# Mutating a minibinder against deoxyribose-phosphate aldolase

The starting design was a 66-residue minibinder that lay with its first strand alongside a strand of its target, a bacterial deoxyribose-phosphate aldolase. Every structure and effect on binding described here was computed rather than measured.

Target sequence: MCGRFPWRNSSIDVKVYETVQAIKDGAQEIDMVINIGKAMQKDWAYLKEEIKALADACHERGASLKVIFETDYITEEASIVKLCQICTEVEADYVKTSTGFGFVKGDDGRFSYEGATDQVLKLMKASVGPNVKIKASGGIRSLKRLLEVKEIGCHRAGATATIDMLEEAMAQLAD

Starting binder: QFDLDIGAEVKSITEDSITFTVKSGDKSKDYTKPRISEDEWKLSDNFDIYLIKNGPHPIRIRLRDR

The two are predicted to dock like this:
Amino acid sequence: MCGRFPWRNSSIDVKVYETVQAIKDGAQEIDMVINIGKAMQKDWAYLKEEIKALADACHERGASLKVIFETDYITEEASIVKLCQICTEVEADYVKTSTGFGFVKGDDGRFSYEGATDQVLKLMKASVGPNVKIKASGGIRSLKRLLEVKEIGCHRAGATATIDMLEEAMAQLAD
Amino acid sequence: QFDLDIGAEVKSITEDSITFTVKSGDKSKDYTKPRISEDEWKLSDNFDIYLIKNGPHPIRIRLRDR
Repeated sequence: MCGRFPWRNSSIDVKVYETVQAIKDGAQEIDMVINIGKAMQKDWAYLKEEIKALADACHERGASLKVIFETDYITEEASIVKLCQICTEVEADYVKTSTGFGFVKGDDGRFSYEGATDQVLKLMKASVGPNVKIKASGGIRSLKRLLEVKEIGCHRAGATATIDMLEEAMAQLAD
Repeated sequence: QFDLDIGAEVKSITEDSITFTVKSGDKSKDYTKPRISEDEWKLSDNFDIYLIKNGPHPIRIRLRDR
């Protein structure tokens, strides 16, 4: 189960309490959203404390932690690198982009889909340590795209599954 | 190891199989797949199915790399 708190600036104690309760209810995997306000202020000490507290709570209880950066609001590459470094230092299990990457409007007024997603995923892959995994989310509609994000180095993908995509996956190497 | 989370609903689990529903827009389709072990089912030659308790995506598909 995902103890998801998107868009949350609640205190560290509240997040820990909710995480522990979700694990008691049977969750094996916990999603957290970083404190966006603190991230925009570049308060890295707060963010490290927040992520470490949840990682420790998860690991003490046999669960894993996935940290969601909300890169619609945290768009600076240096900040993404710093968050990846923090997640590595505190031993978070996964880092994840938000679901909004597939529809970013570029400076030229055109929507950029795969370029923006590839750039962030490659940056995250270059920035995490060897034990932190990456979940790619947003715009994965084909087996080809799925395998592309795997090739970048992601370990998991999230998609609004379609019947066509699943049928393509089932047919791979069948004949 | 590489995993895919999909939007699907488990309809039933038997000793020998799992049945689940996938929706795509207005379409809906049921799939029944054979059990491999206590916690695994075979989607295809290269993909296995796992269940994730209490998550938004109860079905996880894993690329077999063995």

The binder's Asp3 and Asp5 joined the two strands through backbone hydrogen bonds to the target's His155, Ala157 and Ala159, while its Phe2 and Leu4 reached toward target Leu146. Further along the binder, Val22, Tyr31 and Leu43 rested against the target helix carrying Leu166. Salt bridges linked binder Asp5, Lys29 and Arg60 to target Lys135, Glu167 and Glu29, respectively.

A script chose the mutations. Each mutant was built from, and compared with, the best design so far, called the baseline.

## Asp65 to Trp

Binder Asp65, on the seventh strand, had no steady contact with the target. The Trp mutant was flagged as probably tighter than the baseline in the prediction, and it was carried forward.

The new ring lay against target Leu147 and Lys150, plausibly covering nonpolar surface that a short, charged side chain could not. Other contacts shifted too, including a new salt bridge from binder Arg62 to target Glu29, so the ring's own contacts may not be the whole explanation.

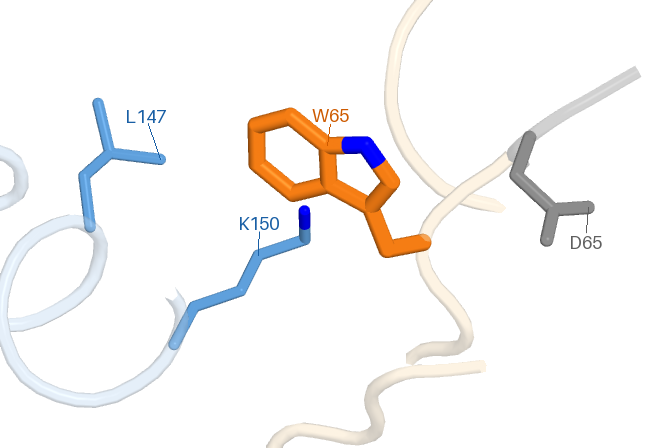
Asp65 to Trp, with the old binder laid onto the new pose, the old side chain gray, the new one orange, and target Leu147 and Lys150 blue. In every panel, a dashed line is a polar contact in that particular model; the discussion ignores those that don't recur across predictions.

## Phe2 to Tyr and Gly55 to Lys

Binder Phe2 nestled among target residues including Leu146, Val149 and Lys150, while Gly55, in a binder loop, skimmed the surface around target Gly26. For the binder in complex with the target, this pair was predicted to reduce affinity, and it was dropped.

Tyr2 hydrogen-bonded to the backbone of target Leu146 and Lys150 but lost touch with Val149 and Ala157. Lys55 met target Ala22 and Ile30. The hydroxyl may have suited the largely nonpolar site poorly, or the lysine may have crowded the loop.

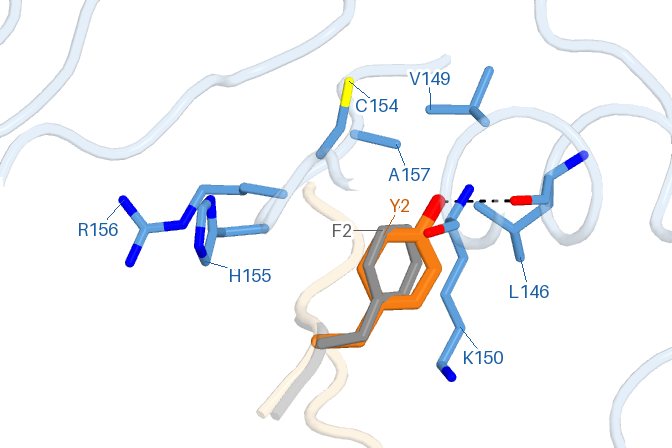
Phe2 to Tyr among target Leu146, Val149, Lys150 and Cys154 through Ala157.

## Asn46 to Glu

Asn46, in a binder loop, only brushed target Ala169 and Gln172 through Ala174. Taken on its own, the change to Glu appeared neutral for predicted binding, and the baseline stayed.

Glu46 settled against target Leu173, a contact that was probably too peripheral to matter.

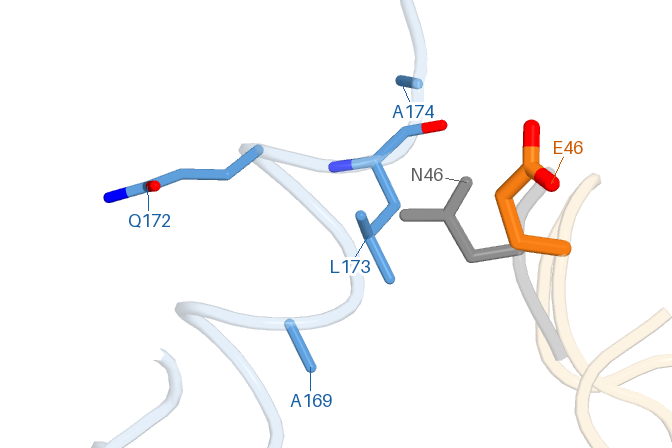
Asn46 to Glu beside target Ala169, Gln172, Leu173 and Ala174.

## Gln1 to Met and Lys53 to Glu

Binder Gln1 grazed target His155, and binder Lys53 leaned on target Gln28, hydrogen-bonding to it through its own backbone. The computed binding of the double mutant was probably indistinguishable from the baseline's, so neither mutation was kept.

Met1 stayed at the fringe, near target Lys133 and His155, and Glu53 kept only a faint contact with Gln28. The lost hydrogen bond apparently contributed little.

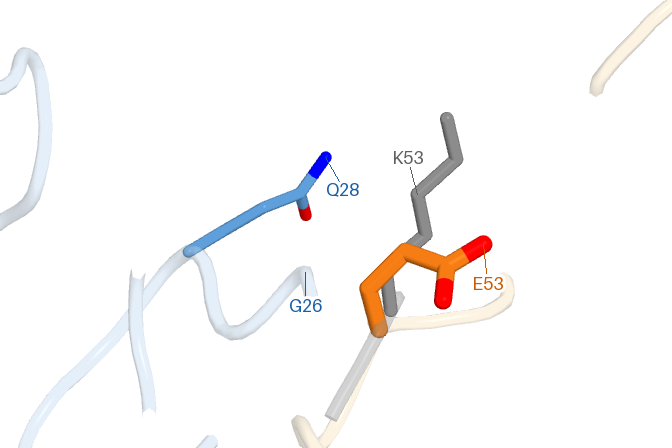
Lys53 to Glu near target Gly26 and Gln28.

## Asp5 to Leu

Besides pairing with the target strand, binder Asp5 touched target Arg156 and formed a salt bridge with Lys135. In the modelled complex, Leu here was an affinity-reducing change, and Asp was retained.

Leu5 preserved the backbone hydrogen bonds and the Arg156 contact, but the salt bridge vanished, as did the one between binder Arg62 and target Glu29. A nonpolar side chain is likely a poor substitute for an acid beside two positively charged residues.

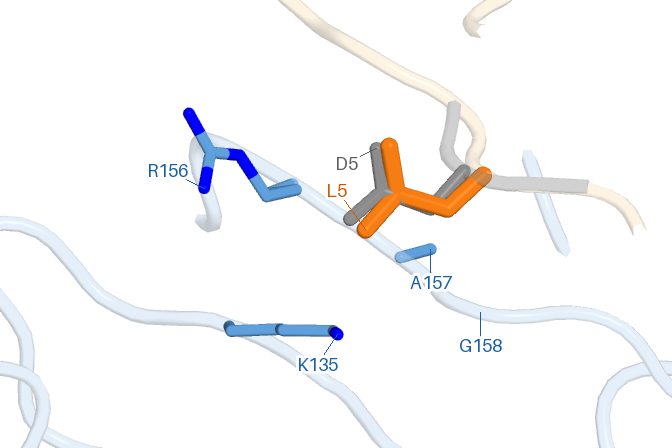
Asp5 to Leu with target Lys135, Arg156, Ala157 and Gly158.

## Arg62 to Ala

Binder Arg62, on the seventh strand, paired with target Glu29 and lay against target Arg156 despite their like charges. By itself, trimming it to Ala appeared to disfavor binding in the prediction, and the mutant was set aside.

Ala62 made no lasting contact, and the salt bridge from binder Asp3 to target Arg156 also disappeared. The long arginine may have helped organize this cluster of charges.

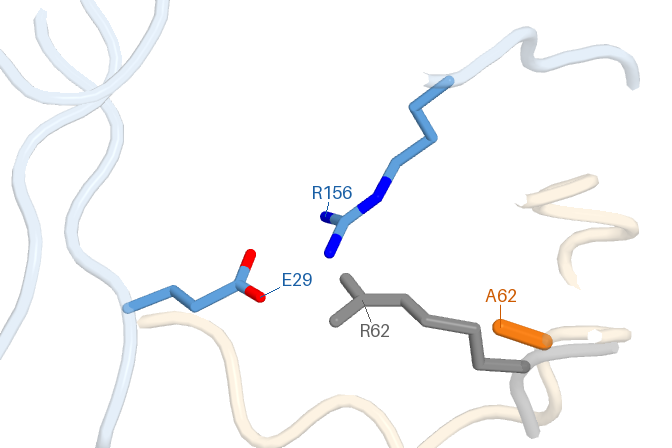
Arg62 to Ala with target Glu29 and Arg156.

## Leu63 to Ala

The neighboring binder residue, Leu63, only just reached target Leu166. The Ala mutant was predicted to bind about as tightly as the baseline, which stayed in place.

Ala63 had no steady partner, and a few contacts elsewhere faded, including the backbone hydrogen bond from binder Asp5 to target Ala159. The leucine seemed dispensable, though the contacts do not explain why those other losses were tolerated.

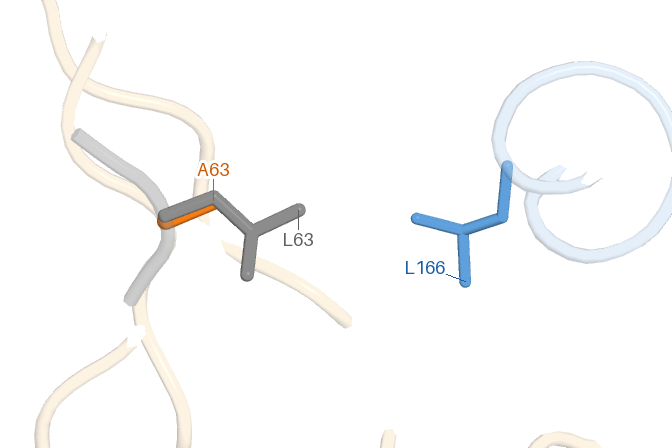
Leu63 to Ala near target Leu166.

## Tyr31 to Met

On the binder's fourth strand, Tyr31 covered target Leu166, Glu167 and Met170 and hydrogen-bonded to Glu167. For the complex, Met was computed to be an affinity-neutral change, and it was not adopted.

Met31 still touched Leu166 and Met170 but gave up the hydrogen bond. This suggests that nonpolar cover of the helix mattered more here than the hydroxyl.

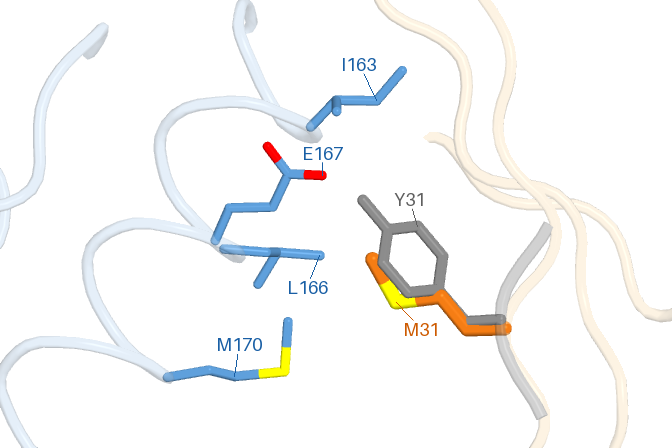
Tyr31 to Met against target Ile163, Leu166, Glu167 and Met170.

## Leu43 to Phe and Phe47 to Trp

Leu43, on the binder's fifth strand, contacted target Leu166 and Met170, while Phe47, on the sixth, contacted target Ala169. Taken together, the mutations appeared to favor predicted binding, and both joined Trp65 in the baseline.

Phe43 kept the same partners, whereas Trp47 met target Leu146 in place of Ala169. The larger aromatic side chains may have filled the space against the target's helices more completely, but neither was tested alone, so neither can take the credit.

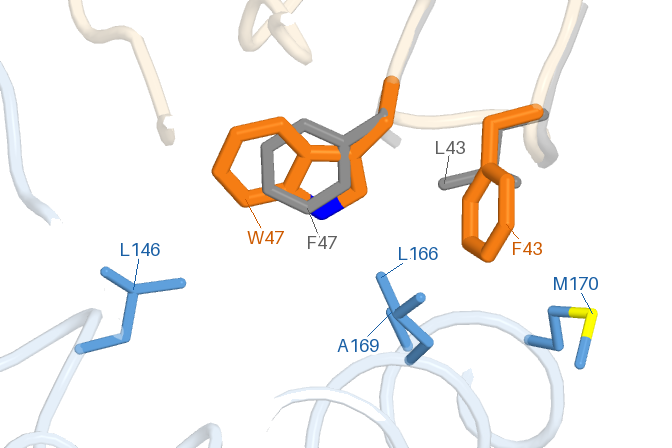
Leu43 to Phe and Phe47 to Trp with target Leu146, Leu166, Ala169 and Met170.

## Lys29 to Arg and Gly55 to Ala

Lys29, on the binder's fourth strand, formed a salt bridge with target Glu167, and binder Gly55 hovered near target Asp25 through Ala27. The prediction flagged this pair as probably no different from the baseline, and it went no further.

Arg29 held the salt bridge and touched target Ile163, while Ala55 made backbone hydrogen bonds with target Glu29 and Asp31. Such bonds replace ones made to water, which may be why they brought no clear gain.

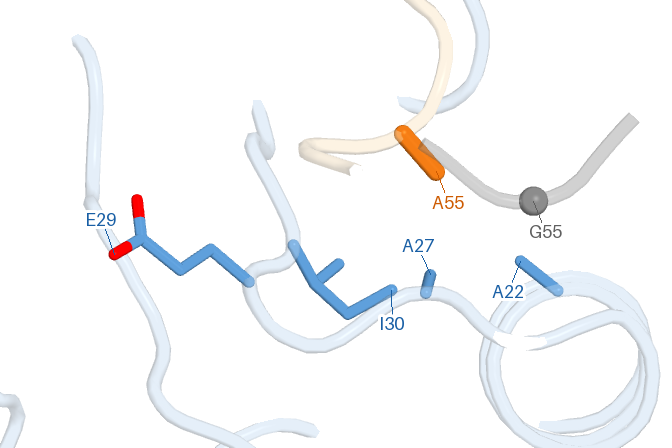
Gly55 to Ala, with the old binder laid onto the new pose, near target Ala22, Ala27, Glu29 and Ile30.

## Val22 to Ala

Val22, on the binder's third strand, pressed against target Thr162, Ile163 and Leu166. In the complex, the Ala variant was predicted to enhance affinity, and it became the baseline.

Ala22 made only glancing contact with those residues, but binder Phe20 now reached target Leu166. A smaller side chain may have let the surrounding sheet settle more comfortably against the helix.

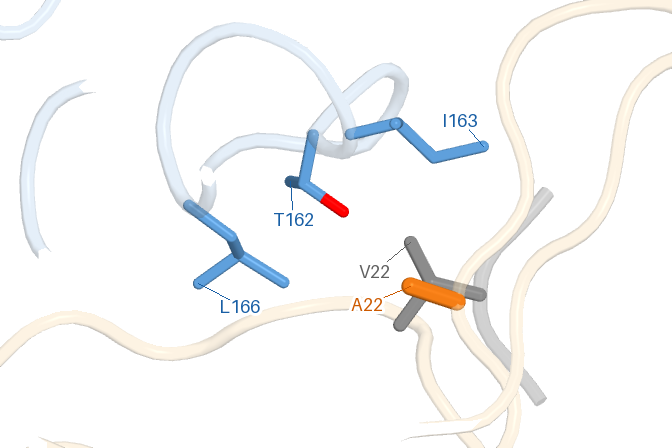
Val22 to Ala facing target Thr162, Ile163 and Leu166.

## Leu4 to Phe and Ala22 to His

Binder Leu4 sat among target Leu146, Ala157 and Met165, and binder Ala22 lightly touched Thr162, Ile163 and Leu166. As a pair, these mutations appeared to disfavor modelled binding and were discarded.

Phe4 added contacts with target Ala159 and Ala161. His22 met Ala161, Ile163 and Leu166 and hydrogen-bonded to the Ala161 backbone. However, binder Ile6 lost target Thr162, Phe20 lost Leu166, and Ser24 lost its hydrogen bond to Ile163. Extra bulk at either position could have displaced these neighbors.

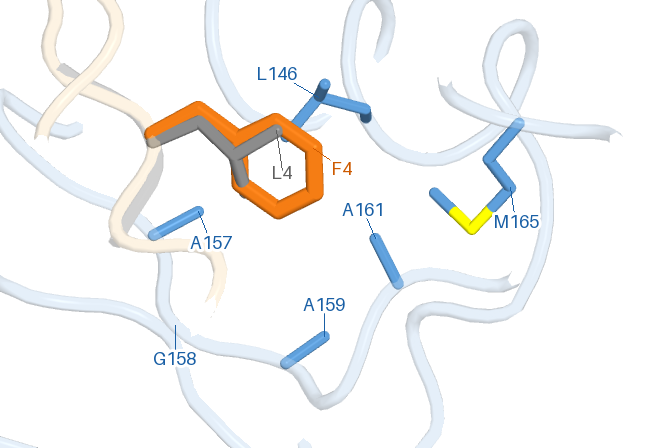
Leu4 to Phe among target Leu146, Ala157, Ala159, Ala161 and Met165.

## Ile52 to Met and Leu63 to Ile

Binder Ile52, on the sixth strand, grazed target Glu29, as binder Leu63 did target Leu166. Predicted binding was probably level with the baseline, and neither mutation was carried forward.

Both replacements stayed just as loosely in touch, so these nonpolar swaps likely had little to act on.

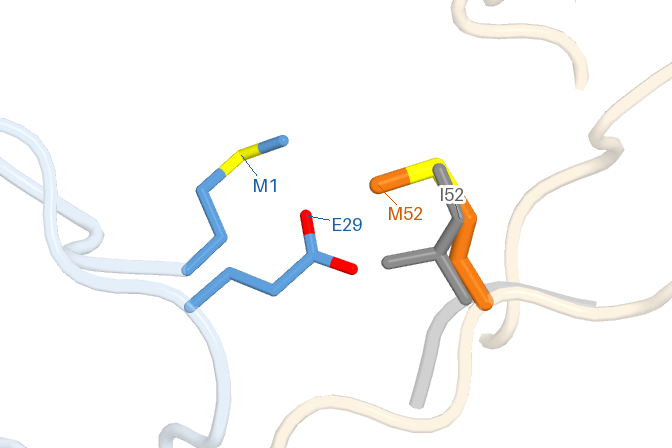
Ile52 to Met near target Met1 and Glu29.

## Lys53 to Asp and Trp65 to Asp

Binder Lys53 now only skimmed target Gly26 and Gln28, while Trp65 lay against target Leu147 and Lys150. Changing both to Asp was affinity-neutral in the computed complex, and the baseline kept Lys53 and Trp65.

Asp53 remained marginal and Asp65 had no steady contact. Binder Arg62 lost its salt bridge, while binder Arg60 met target Arg156 and binder Leu63 met target Lys150. Undoing an earlier gain thus carried no clear cost. Asp53 or the rearranged contacts may have compensated, or the intervening mutations may have made Trp65 less important.

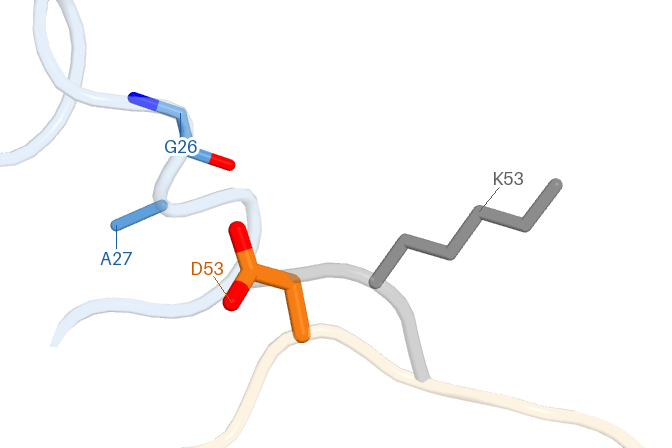
Lys53 to Asp beside target Gly26 and Ala27.

## Leu4 to Met and Ala22 to Trp

Binder Leu4 was tucked against target Leu146, Ala157 and Met165, with binder Ala22 just within reach of Thr162, Ile163 and Leu166. Together, the mutations appeared to disfavor predicted binding strongly, and both were dropped.

Met4 retained only Leu146. Trp22 made the same contacts that His22 had, and binder Asp3 lost its salt bridge to target Arg156, while Asp5 gained one there but lost its backbone bond to Ala159. A bulky residue 22 may again have wedged the surfaces apart, although poorer packing at position 4 could also be responsible.

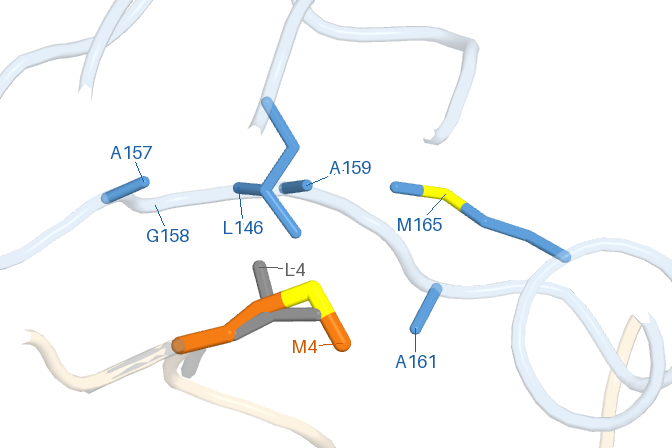
Leu4 to Met among target Leu146, Ala157, Ala159, Ala161 and Met165.

## Arg62 to Pro

In the baseline, binder Arg62 still bridged to target Glu29 and rested on target Arg156. The Pro mutant was flagged in the prediction as probably far looser, and Arg stayed.

Like alanine, Pro62 had no steady target contact, and binder Phe20 also came away from target Leu166. Proline lacks a backbone amide hydrogen and fits poorly within strands, so distortion of the binder may explain the larger penalty.

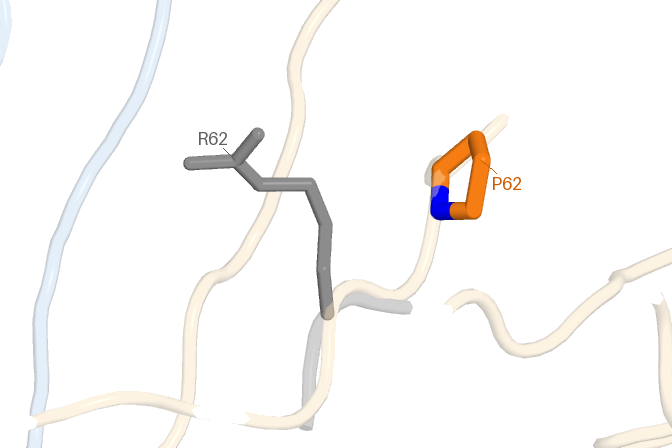
Arg62 to Pro, with the old binder laid onto the new pose and no target residue close enough to be drawn.

## Lys29 to Arg

Binder Lys29 touched target Ile163 and paired with Glu167. For the binder in the complex, Arg was predicted to be an affinity-neutral change, and Lys was kept.

Arg29 preserved the salt bridge without the Ile163 contact. As in the earlier double mutant, either positive side chain seemed to serve.

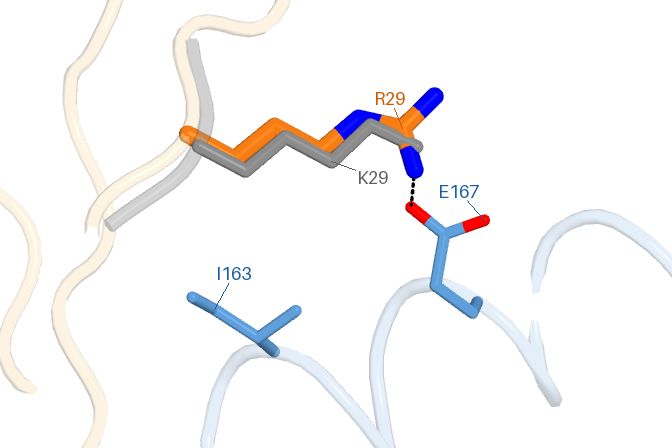
Lys29 to Arg with target Ile163 and Glu167.

## The final design

The best design carried Val22 to Ala, Leu43 to Phe, Phe47 to Trp and Asp65 to Trp. Its predicted binding was far better than the starting design's, and its interface was modelled with confidence.

Final binder: QFDLDIGAEVKSITEDSITFTAKSGDKSKDYTKPRISEDEWKFSDNWDIYLIKNGPHPIRIRLRWR

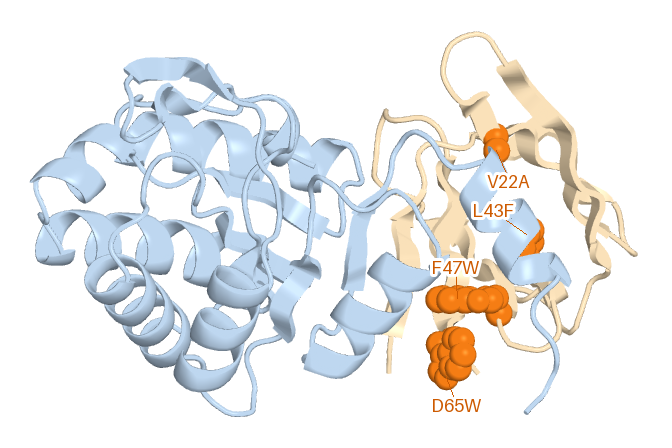
The whole final complex, with the target pale blue, the binder pale orange and the side chains that differ from the start as orange spheres.

## What this target wants from a binder

The predictions favored a binder strand paired with target His155 through Ala159, with Phe2 and Leu4 facing the nonpolar surface around target Leu146, and acidic Asp3 and Asp5 meeting target Arg156 and Lys135. They also favored Arg at binder position 62, near target Glu29, and accepted either Lys or Arg at position 29, opposite target Glu167.

Against the target's Leu146, Leu166 and Met170, the preferred binder combined large aromatics at positions 43 and 47 with a small residue at 22, and Tyr or Met served at 31. Trp65 helped when introduced, though its later importance was uncertain. Changes at binder positions 1, 46, 52, 53 and 63 seemed to offer little.

The predictions argued against replacing binder Asp5 with a nonpolar residue, removing Arg62 (especially for proline), combining Tyr2 with Lys55, and placing a bulky residue at 22 while replacing Leu4.